# Shaping a helical minibinder against a PadR family regulator

A glycine, with no side chain to cover its backbone, sits among larger helical residues at this site on the target, a PadR family transcriptional regulator from Bacteroidota. The binder is a 76-residue minibinder that meets it with two helices.

Target sequence: MTVISNQLYSGSLKTIVLKLLKEEGPVHGYALTRRVEEITGGKIKLTYGALYPILHKLEQEKAVVTTTGIHNNRTRVYYSLTPKGESVAVSKINELREFIESLQKIIEPQAGLNYA

Starting binder: DEEFRAEIDRKIDEYERESDEIFAQMRAHVAALLSGELSAEDAAESRKAIRQLIEELTAVNEKYFEEFDALVKAHQ

A model of the two together, with the target as the first chain:
């Protein structure tokens, strides 16, 4: 069951990013890449460079904003949801969860399906 | 700069189009399976197609995440 969920979450990286920002934001970019890797069970191994286009798109859509802060005498860029981003995140998370549940009923009829 | 950002925008749009098409195909198979109107043979083919589409989605992610990283690195 979790294998298919991880694969579908991986294919919805934008939704995963929104979920993480909703639950754990504000978050700096490096921390976000680590969290994405953890949540997907290592299926998505990201550099910040691979994550940047998704964050840039979310910023253009006004779902995400950046702020700067200081950590260990270094400037860091932090990402947070806007009010629009909160609304989009709730909608997208619910849609994906419902779709995954439907798929699990259809293509995984037994618990404990083996995987590599 | 403007050229870099424009290329990033084009690449993310390409990625989103490809992933959205795969999800649309998966949704169509799910709707057909939930209708109860498929023969056992057609239902089995639809389940197989969904599994293949999930694998395709994984491959699309790997391709584009590599391309994103390369594009960002080349700009640095």
């Amino acid at each position: 069951m979790t294998v298919i969920s991880n694969q579908l979450y991986s294919g919805s990286l934008k939704t995963i990013v929104l979920k993480l920002l909703k639950e754990e934001g504000p978050v700096h970019g490096y921390a976000l890449t680590r969290r994405v890797e953890e949540i997907t069970g290592g299926k998505i191994k990201l550099t910040y460079g691979a994550l940047y286009p998704i964050l840039h798109k979310l910023e253009q859509e006004k779902a995400v904003v950046t702020t700067t802060g200081i950590h260990n005498n270094r400037t860091r860029v932090y990402y947070s949801l806007t009010p629009k981003g909160e609304s989009v995140a709730v909608s997208k998370i619910n849609e994906l969860r419902e779709f995954i549940e439907s798929l699990q009923k259809i293509i995984e009829p037994q618990a404990g399906l083996n995987y590599a | 700069d403007e050229e870099f950002r424009a290329e990033i925008d084009r690449k993310i749009d390409e990625y989103e189009r490809e992933s959205d098409e795969i999800f649309a195909q998966m949704r169509a198979h799910v709707a057909a399976l939930l209708s109860g109107e498929l023969s056992a043979e057609d239902a089995a083919e639809s389940r197989k197609a969904i599994r293949q589409l999930i694998e395709e989605l994984t491959a699309v992610n790997e391709k584009y995440f590599e391309e994103f990283d390369a594009l960002v690195k080349a700009h640095q």

Every structure and every effect on binding described here is computed, and none is measured. Each variant is made from and compared with the parent sequence, meaning the best design so far.

## The later turns of helix 2

Is the F68H variant predicted to be a stronger binder? No, it is predicted to be much weaker. The binder's Phe68 rests on Ala50 and Pro53 of the target. Histidine keeps those neighbors and adds a hydrogen bond to the backbone of target Gly49, while binder Asp9 loses its bonds to target His56 and Gln60. This nonpolar patch may prefer a large hydrophobic ring, and Phe68 stays.

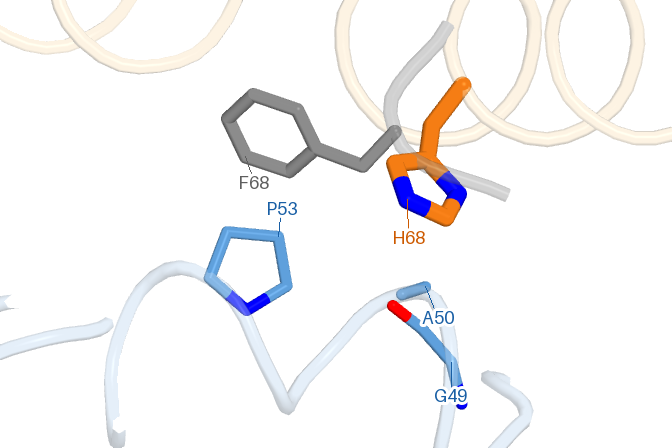
F68H beside target Gly49, Ala50 and Pro53, with the old side chain gray, the new one orange and target residues blue. Each close-up shows one of several predicted models, with close polar atoms joined by dashes; the text counts only contacts that most of the models share.

Should I expect N61S to boost binding? Yes, a boost is predicted. The binder's Asn61 hydrogen-bonds to the backbone of target Ser10. Serine keeps that bond and adds others to the target's Ser10 side chain and Gly11 backbone. A shorter polar group probably fits better this close to the main chain. N61S joins the parent sequence.

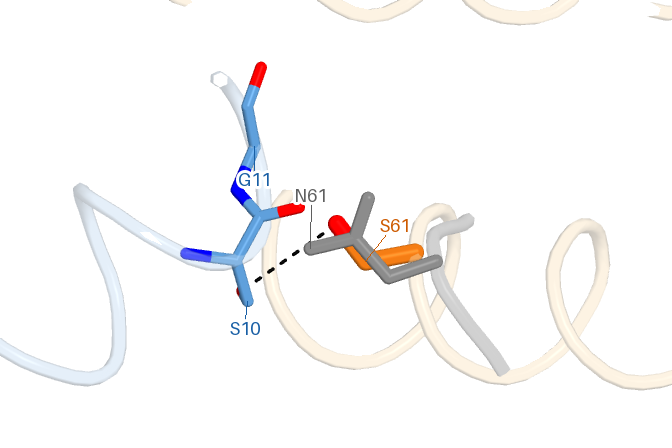
N61S beside target Ser10 and Gly11.

## Around the target's first and last helices

Do Y15N, L33W and T58Q together make this a weaker binder? Yes, far weaker in the prediction. In helix 1, Asn15 still bonds to target backbone but loses tyrosine's packing against target Leu13. Binder Trp33 stays on target Ile106, though binder Leu34 loses that contact, and Gln58 in helix 2 keeps a bond to target Gln7. The missing tyrosine ring is a plausible cause, but no change is isolated and none is kept.

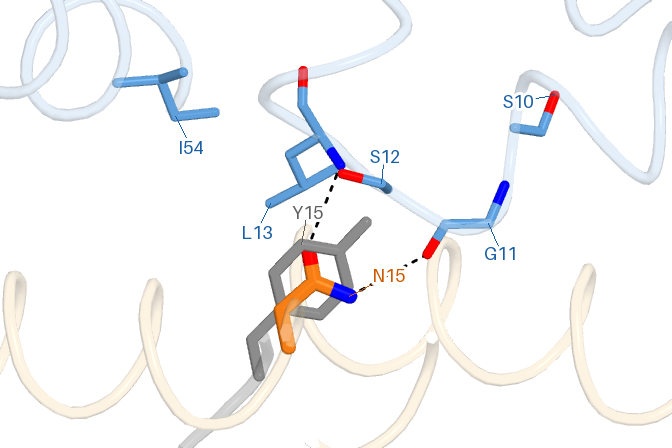
Y15N with target Ser10, Gly11, Leu13 and Ile54.

Is I50M tolerated without loss of affinity? No, predicted affinity falls. At this helix 2 position, both isoleucine and methionine lie against target Leu103 and Ile107, so the contacts do not explain the loss. The stiffer, branched isoleucine may fit the space better, and it stays.

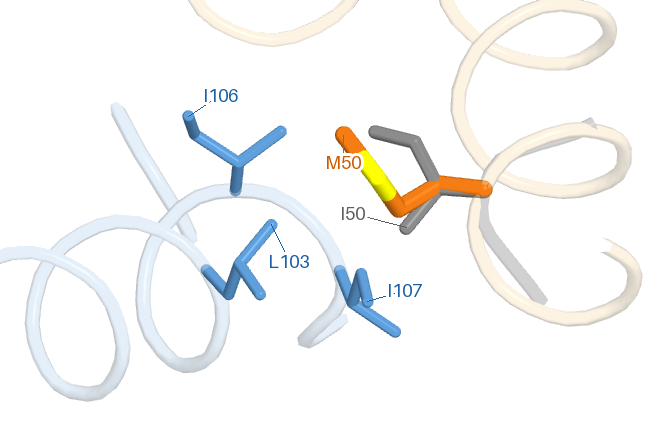
I50M with target Leu103, Ile106 and Ile107.

## The binding face of helix 1

Is the variant with D9T, F23Y and R27L a stronger binder? No, its computed binding is much weaker. Binder Thr9 bonds to target His56 and Gln60, and binder Leu27 takes over arginine's contact with target Phe99. Binder Tyr23 gains hydrogen bonds to target Gly11 and Ser12 but gives up phenylalanine's contacts with target Leu8 and Leu96. The hydroxyl may pull the ring out of a hydrophobic seat, although the other changes could contribute. All are dropped.

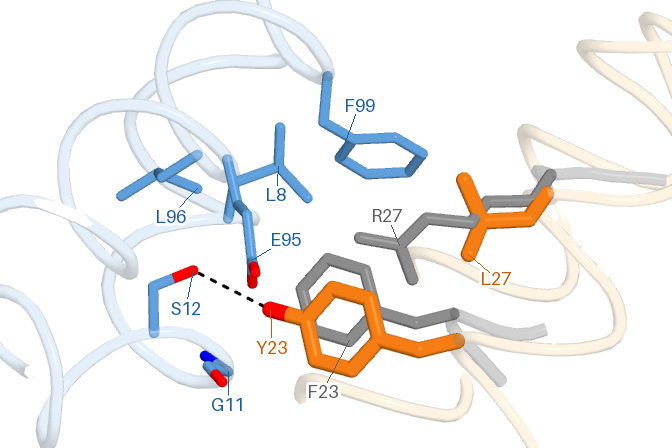
F23Y and R27L with target Leu8, Gly11, Ser12, Leu96 and Phe99.

Should I expect I12V to improve binding? Yes, the prediction improves. In the parent sequence, binder Ile12 touches target Ile54, whereas valine also meets target Pro53 and Lys57. Binder Phe68 and Val72 gain contacts on the same target helix, suggesting that the smaller side chain lets the surfaces settle together. I12V is carried forward.

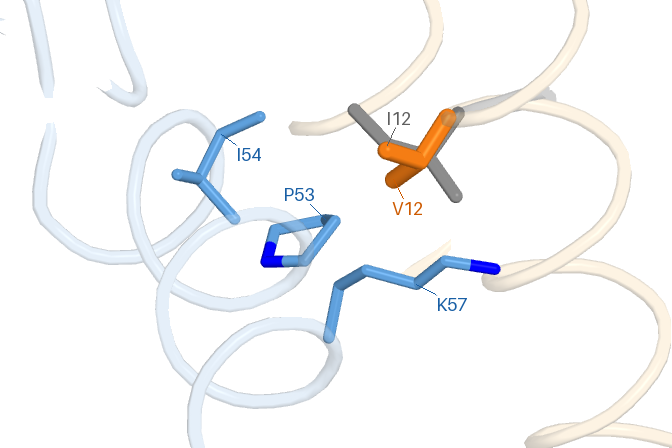
I12V with target Pro53, Ile54 and Lys57.

## Along helix 2 and near the turn between helices

Do R51L, T58V and D69W weaken binding? Yes, a large loss is predicted. Each removes a hydrogen bond from helix 2: Arg51's to the backbone of target Ile107, Thr58's to target Gln7 and Asp69's to target Thr47. The nonpolar replacements apparently offer too little packing in return, though their separate costs are unknown. The parent sequence stands.

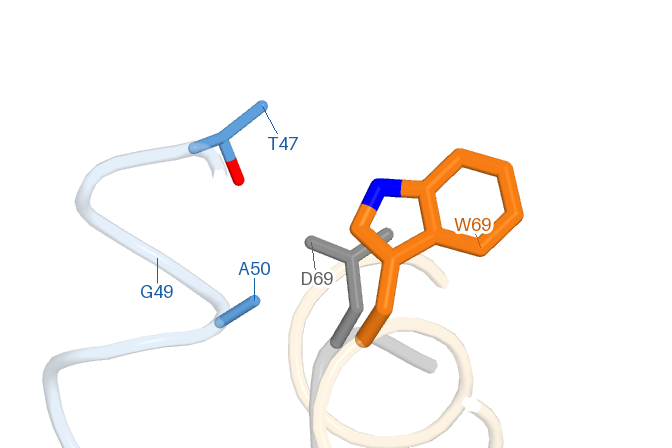
D69W with target Thr47, Gly49 and Ala50.

Is L33I tolerated without loss of affinity? Yes, predicted affinity is about the same. Late in helix 1, either side chain leans on target Ile106, which seems to accept both shapes. The parent sequence keeps Leu33.

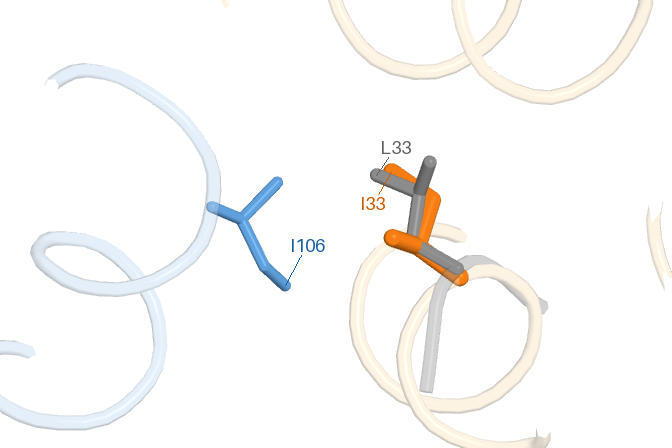
L33I beside target Ile106.

Is the E41K variant a stronger binder? No, it is expected to bind about as well. Neither glutamate nor lysine makes a lasting target contact from this early position in helix 2, which probably explains why reversing the charge matters little. The change is not kept.

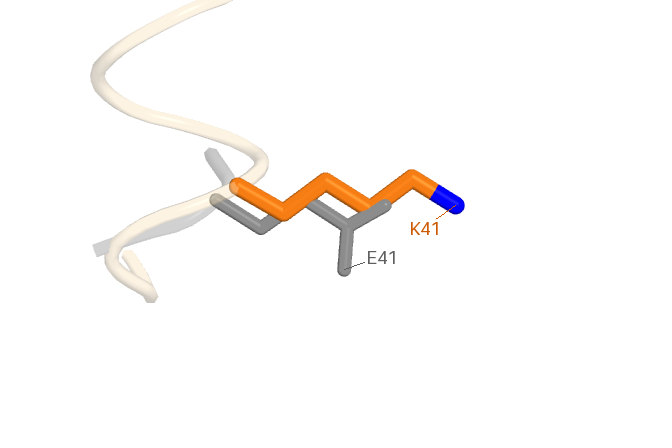
E41K, with no target residue close enough to be drawn.

## Across both helices

Should I expect R5K, D9T and I54L to boost binding? Yes, together they give a predicted boost. Early in helix 1, Lys5 preserves the contact with target His56 and Thr9 the bond to target Gln60. In helix 2, Leu54 stays on target Gln7 and trades target Ile4 for Leu8. Binder Tyr15 and Ser19 also gain contacts with target Gly11. Closer seating around the glycine may explain the gain, but no single change can take the credit. All three enter the parent sequence.

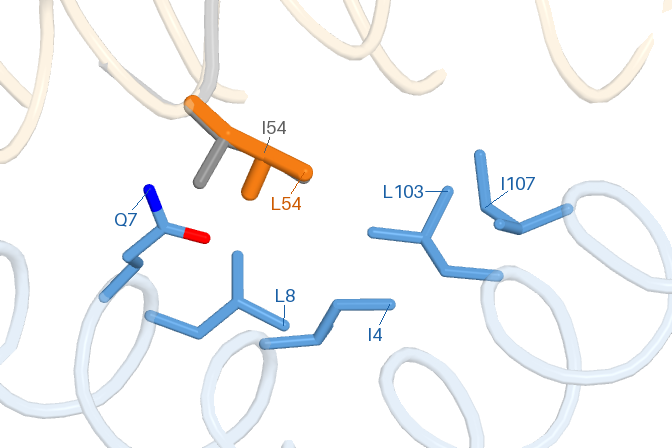
I54L with target Ile4, Gln7, Leu8, Leu103 and Ile107.

Does F65G make this a weaker binder of the target? Yes, modelled binding is far weaker. Phe65 in helix 2 covers target Ser10, Leu13 and Leu46, while glycine only grazes target Leu46 and Ala50. Removing the ring probably leaves a hollow beside the loop leucines, and glycine may also loosen the helix. Phe65 stays.

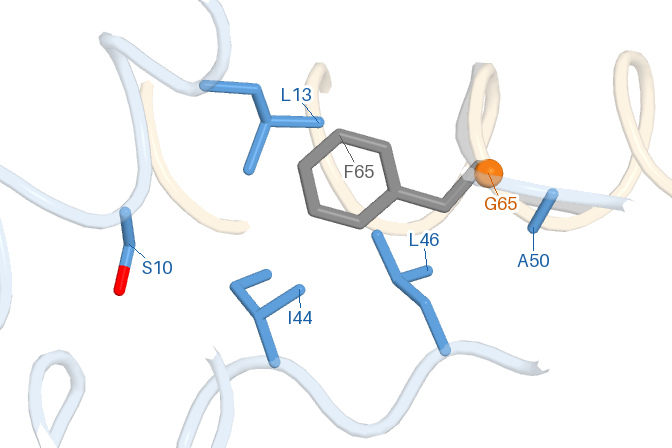
F65G with target Ser10, Leu13, Leu46 and Ala50.

Are I8K, R51Y and D69H tolerated without loss of affinity? No, predicted affinity drops sharply. Binder Ile8 lies against target Pro53 and His56, but lysine scarcely reaches the proline. Binder Tyr51 still touches target Ile107 without arginine's backbone bond, and binder His69 loses aspartate's hold on target Thr47 and Ala50. Any of these losses could matter, and the changes are discarded.

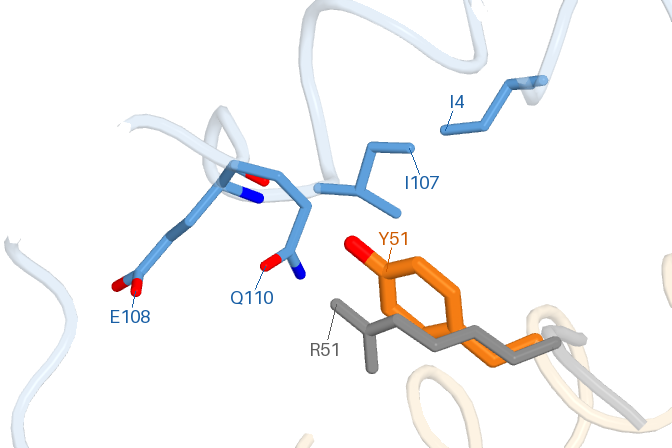
R51Y with target Ile4, Ile107, Glu108 and Gln110.

## The middle of the interface

Is the variant with F23D, L57V and F68A a stronger binder? No, it is predicted to be weaker. Binder Phe23 spans target Leu8, Gly11, Ser12, Leu96 and Phe99, whereas aspartate merely brushes the last of these. Binder Val57 loses leucine's close fit on target Leu8 and Gly11, and binder Ala68 no longer reaches target Pro53 or Ile54. Lost hydrophobic packing is the likely cause, although the contacts do not explain why the decline is milder than for F68H alone. The parent sequence is retained.

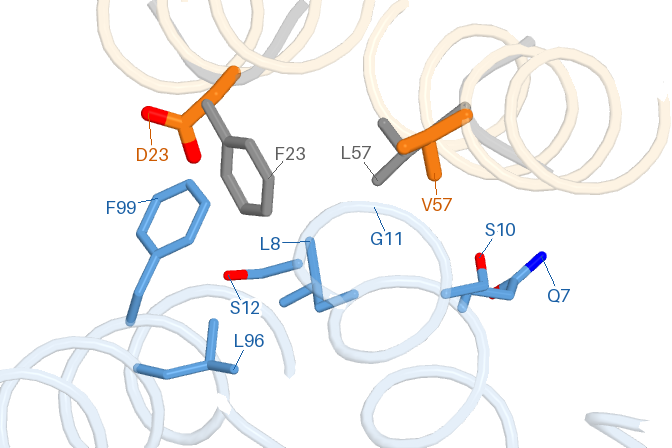
F23D and L57V with target Gln7, Leu8, Gly11, Leu96 and Phe99.

Should I expect K5I, E16D and F23E to strengthen binding? No, expect a steep decline. Binder Ile5 still meets target His56, and binder Asp16 keeps the salt bridge to target Lys14, with less packing. Of the ring's former target partners, binder Glu23 retains only Phe99, and binder Tyr15 loses target Gly11 and Leu13. A charge in this largely hydrophobic patch is a reasonable suspect, though it is not tested alone. None of the changes is kept.

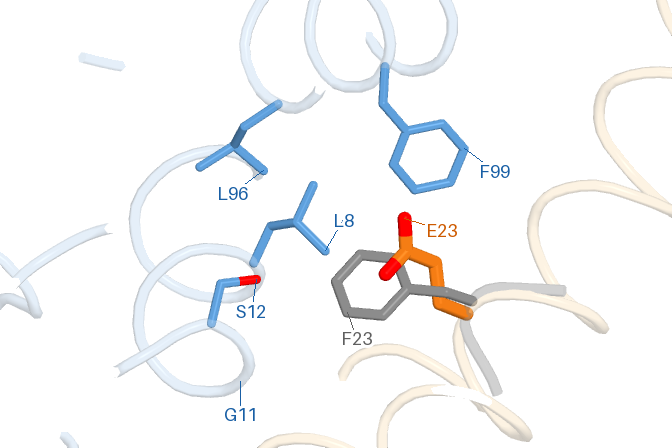
F23E with target Leu8, Gly11, Ser12, Leu96 and Phe99.

Does V12I make the design a weaker binder? Yes, much weaker by prediction. The restored isoleucine touches target Ile54 and Lys57 but not Pro53, and binder Tyr15 comes away from target Leu13 and Ile54. This agrees with the I12V result and suggests that the extra carbon disturbs neighboring packing. Val12 stays.

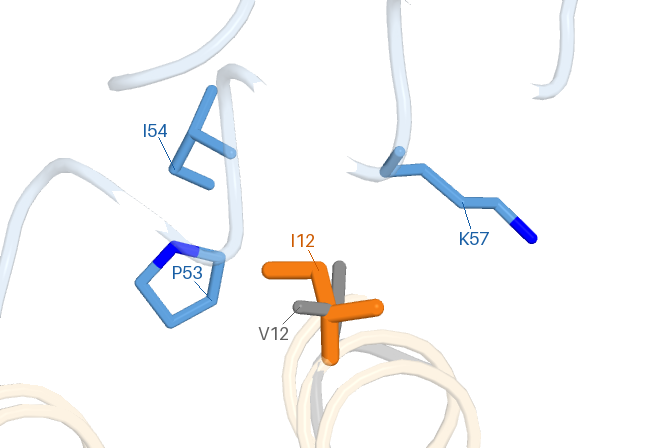
V12I with target Pro53, Ile54 and Lys57.

Can the binder take M26L, R51I and L57W without losing affinity? No, computed affinity falls. Binder Leu26 keeps target Phe99 and binder Trp57 keeps target Gly11, but both positions lose target Leu8. Binder Ile51 gives up arginine's bond and packing with target Ile107. Either loss could account for the result, and the variant is set aside.

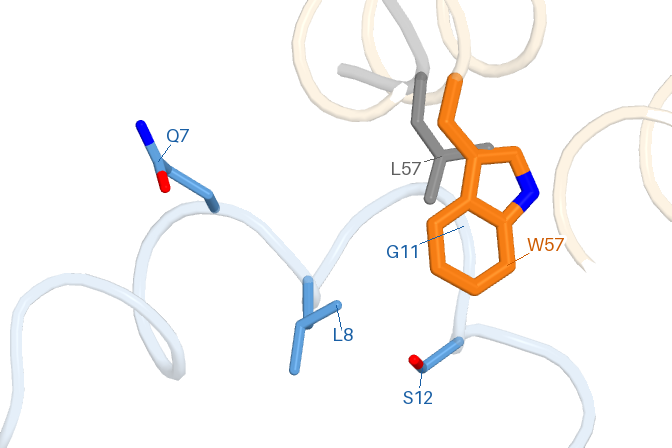
L57W with target Gln7, Leu8, Gly11 and Ser12.

## The whole interface

The best design carries R5K, D9T, I12V, I54L and N61S. It is predicted to bind far better than the starting binder, and its interface is modelled with confidence.

Final binder: DEEFKAEITRKVDEYERESDEIFAQMRAHVAALLSGELSAEDAAESRKAIRQLLEELTAVSEKYFEEFDALVKAHQ

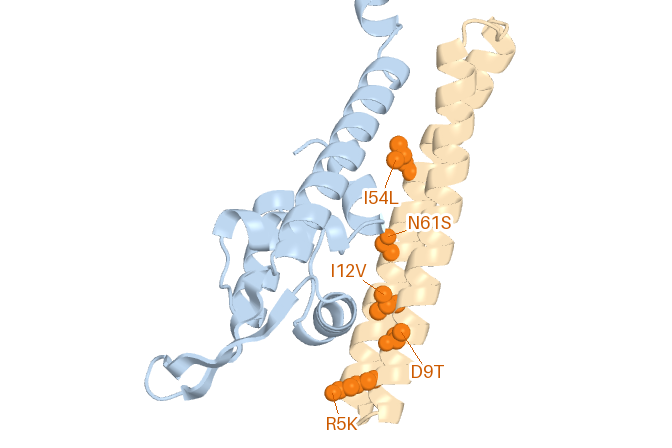
The final complex, with the target pale blue, the binder pale orange and side chains that differ from the start as orange spheres.

The predictions favor large hydrophobic rings at three binder positions: Phe23 against target Leu8, Leu96 and Phe99, Phe65 against target Leu13 and Leu46, and Phe68 against target Ala50, Pro53 and Ile54. The binder's Ile8, Met26, Ile50, Leu54 and Leu57 extend this nonpolar face. Smaller side chains are favored at binder position 12, where valine outperforms isoleucine, and at 61, where serine outperforms asparagine.

The favored design also supplies well-placed polar groups. Binder Tyr15, Ser19 and Ser61 hydrogen-bond to the backbone at and around target Gly11. Binder Arg51 and Asp69 bond to target Ile107 and Thr47, while binder Asp13 and Glu16 pair with target Lys57 and Lys14.

Single changes to the binder argue against glycine at 65, histidine at 68 and methionine at 50. Combined changes argue, less decisively, against adding a hydroxyl or charge at 23, removing the ring at 15, or replacing Arg51, Leu57 or Asp69. Overall, the predictions favor new hydrogen bonds where they leave the hydrophobic anchors intact.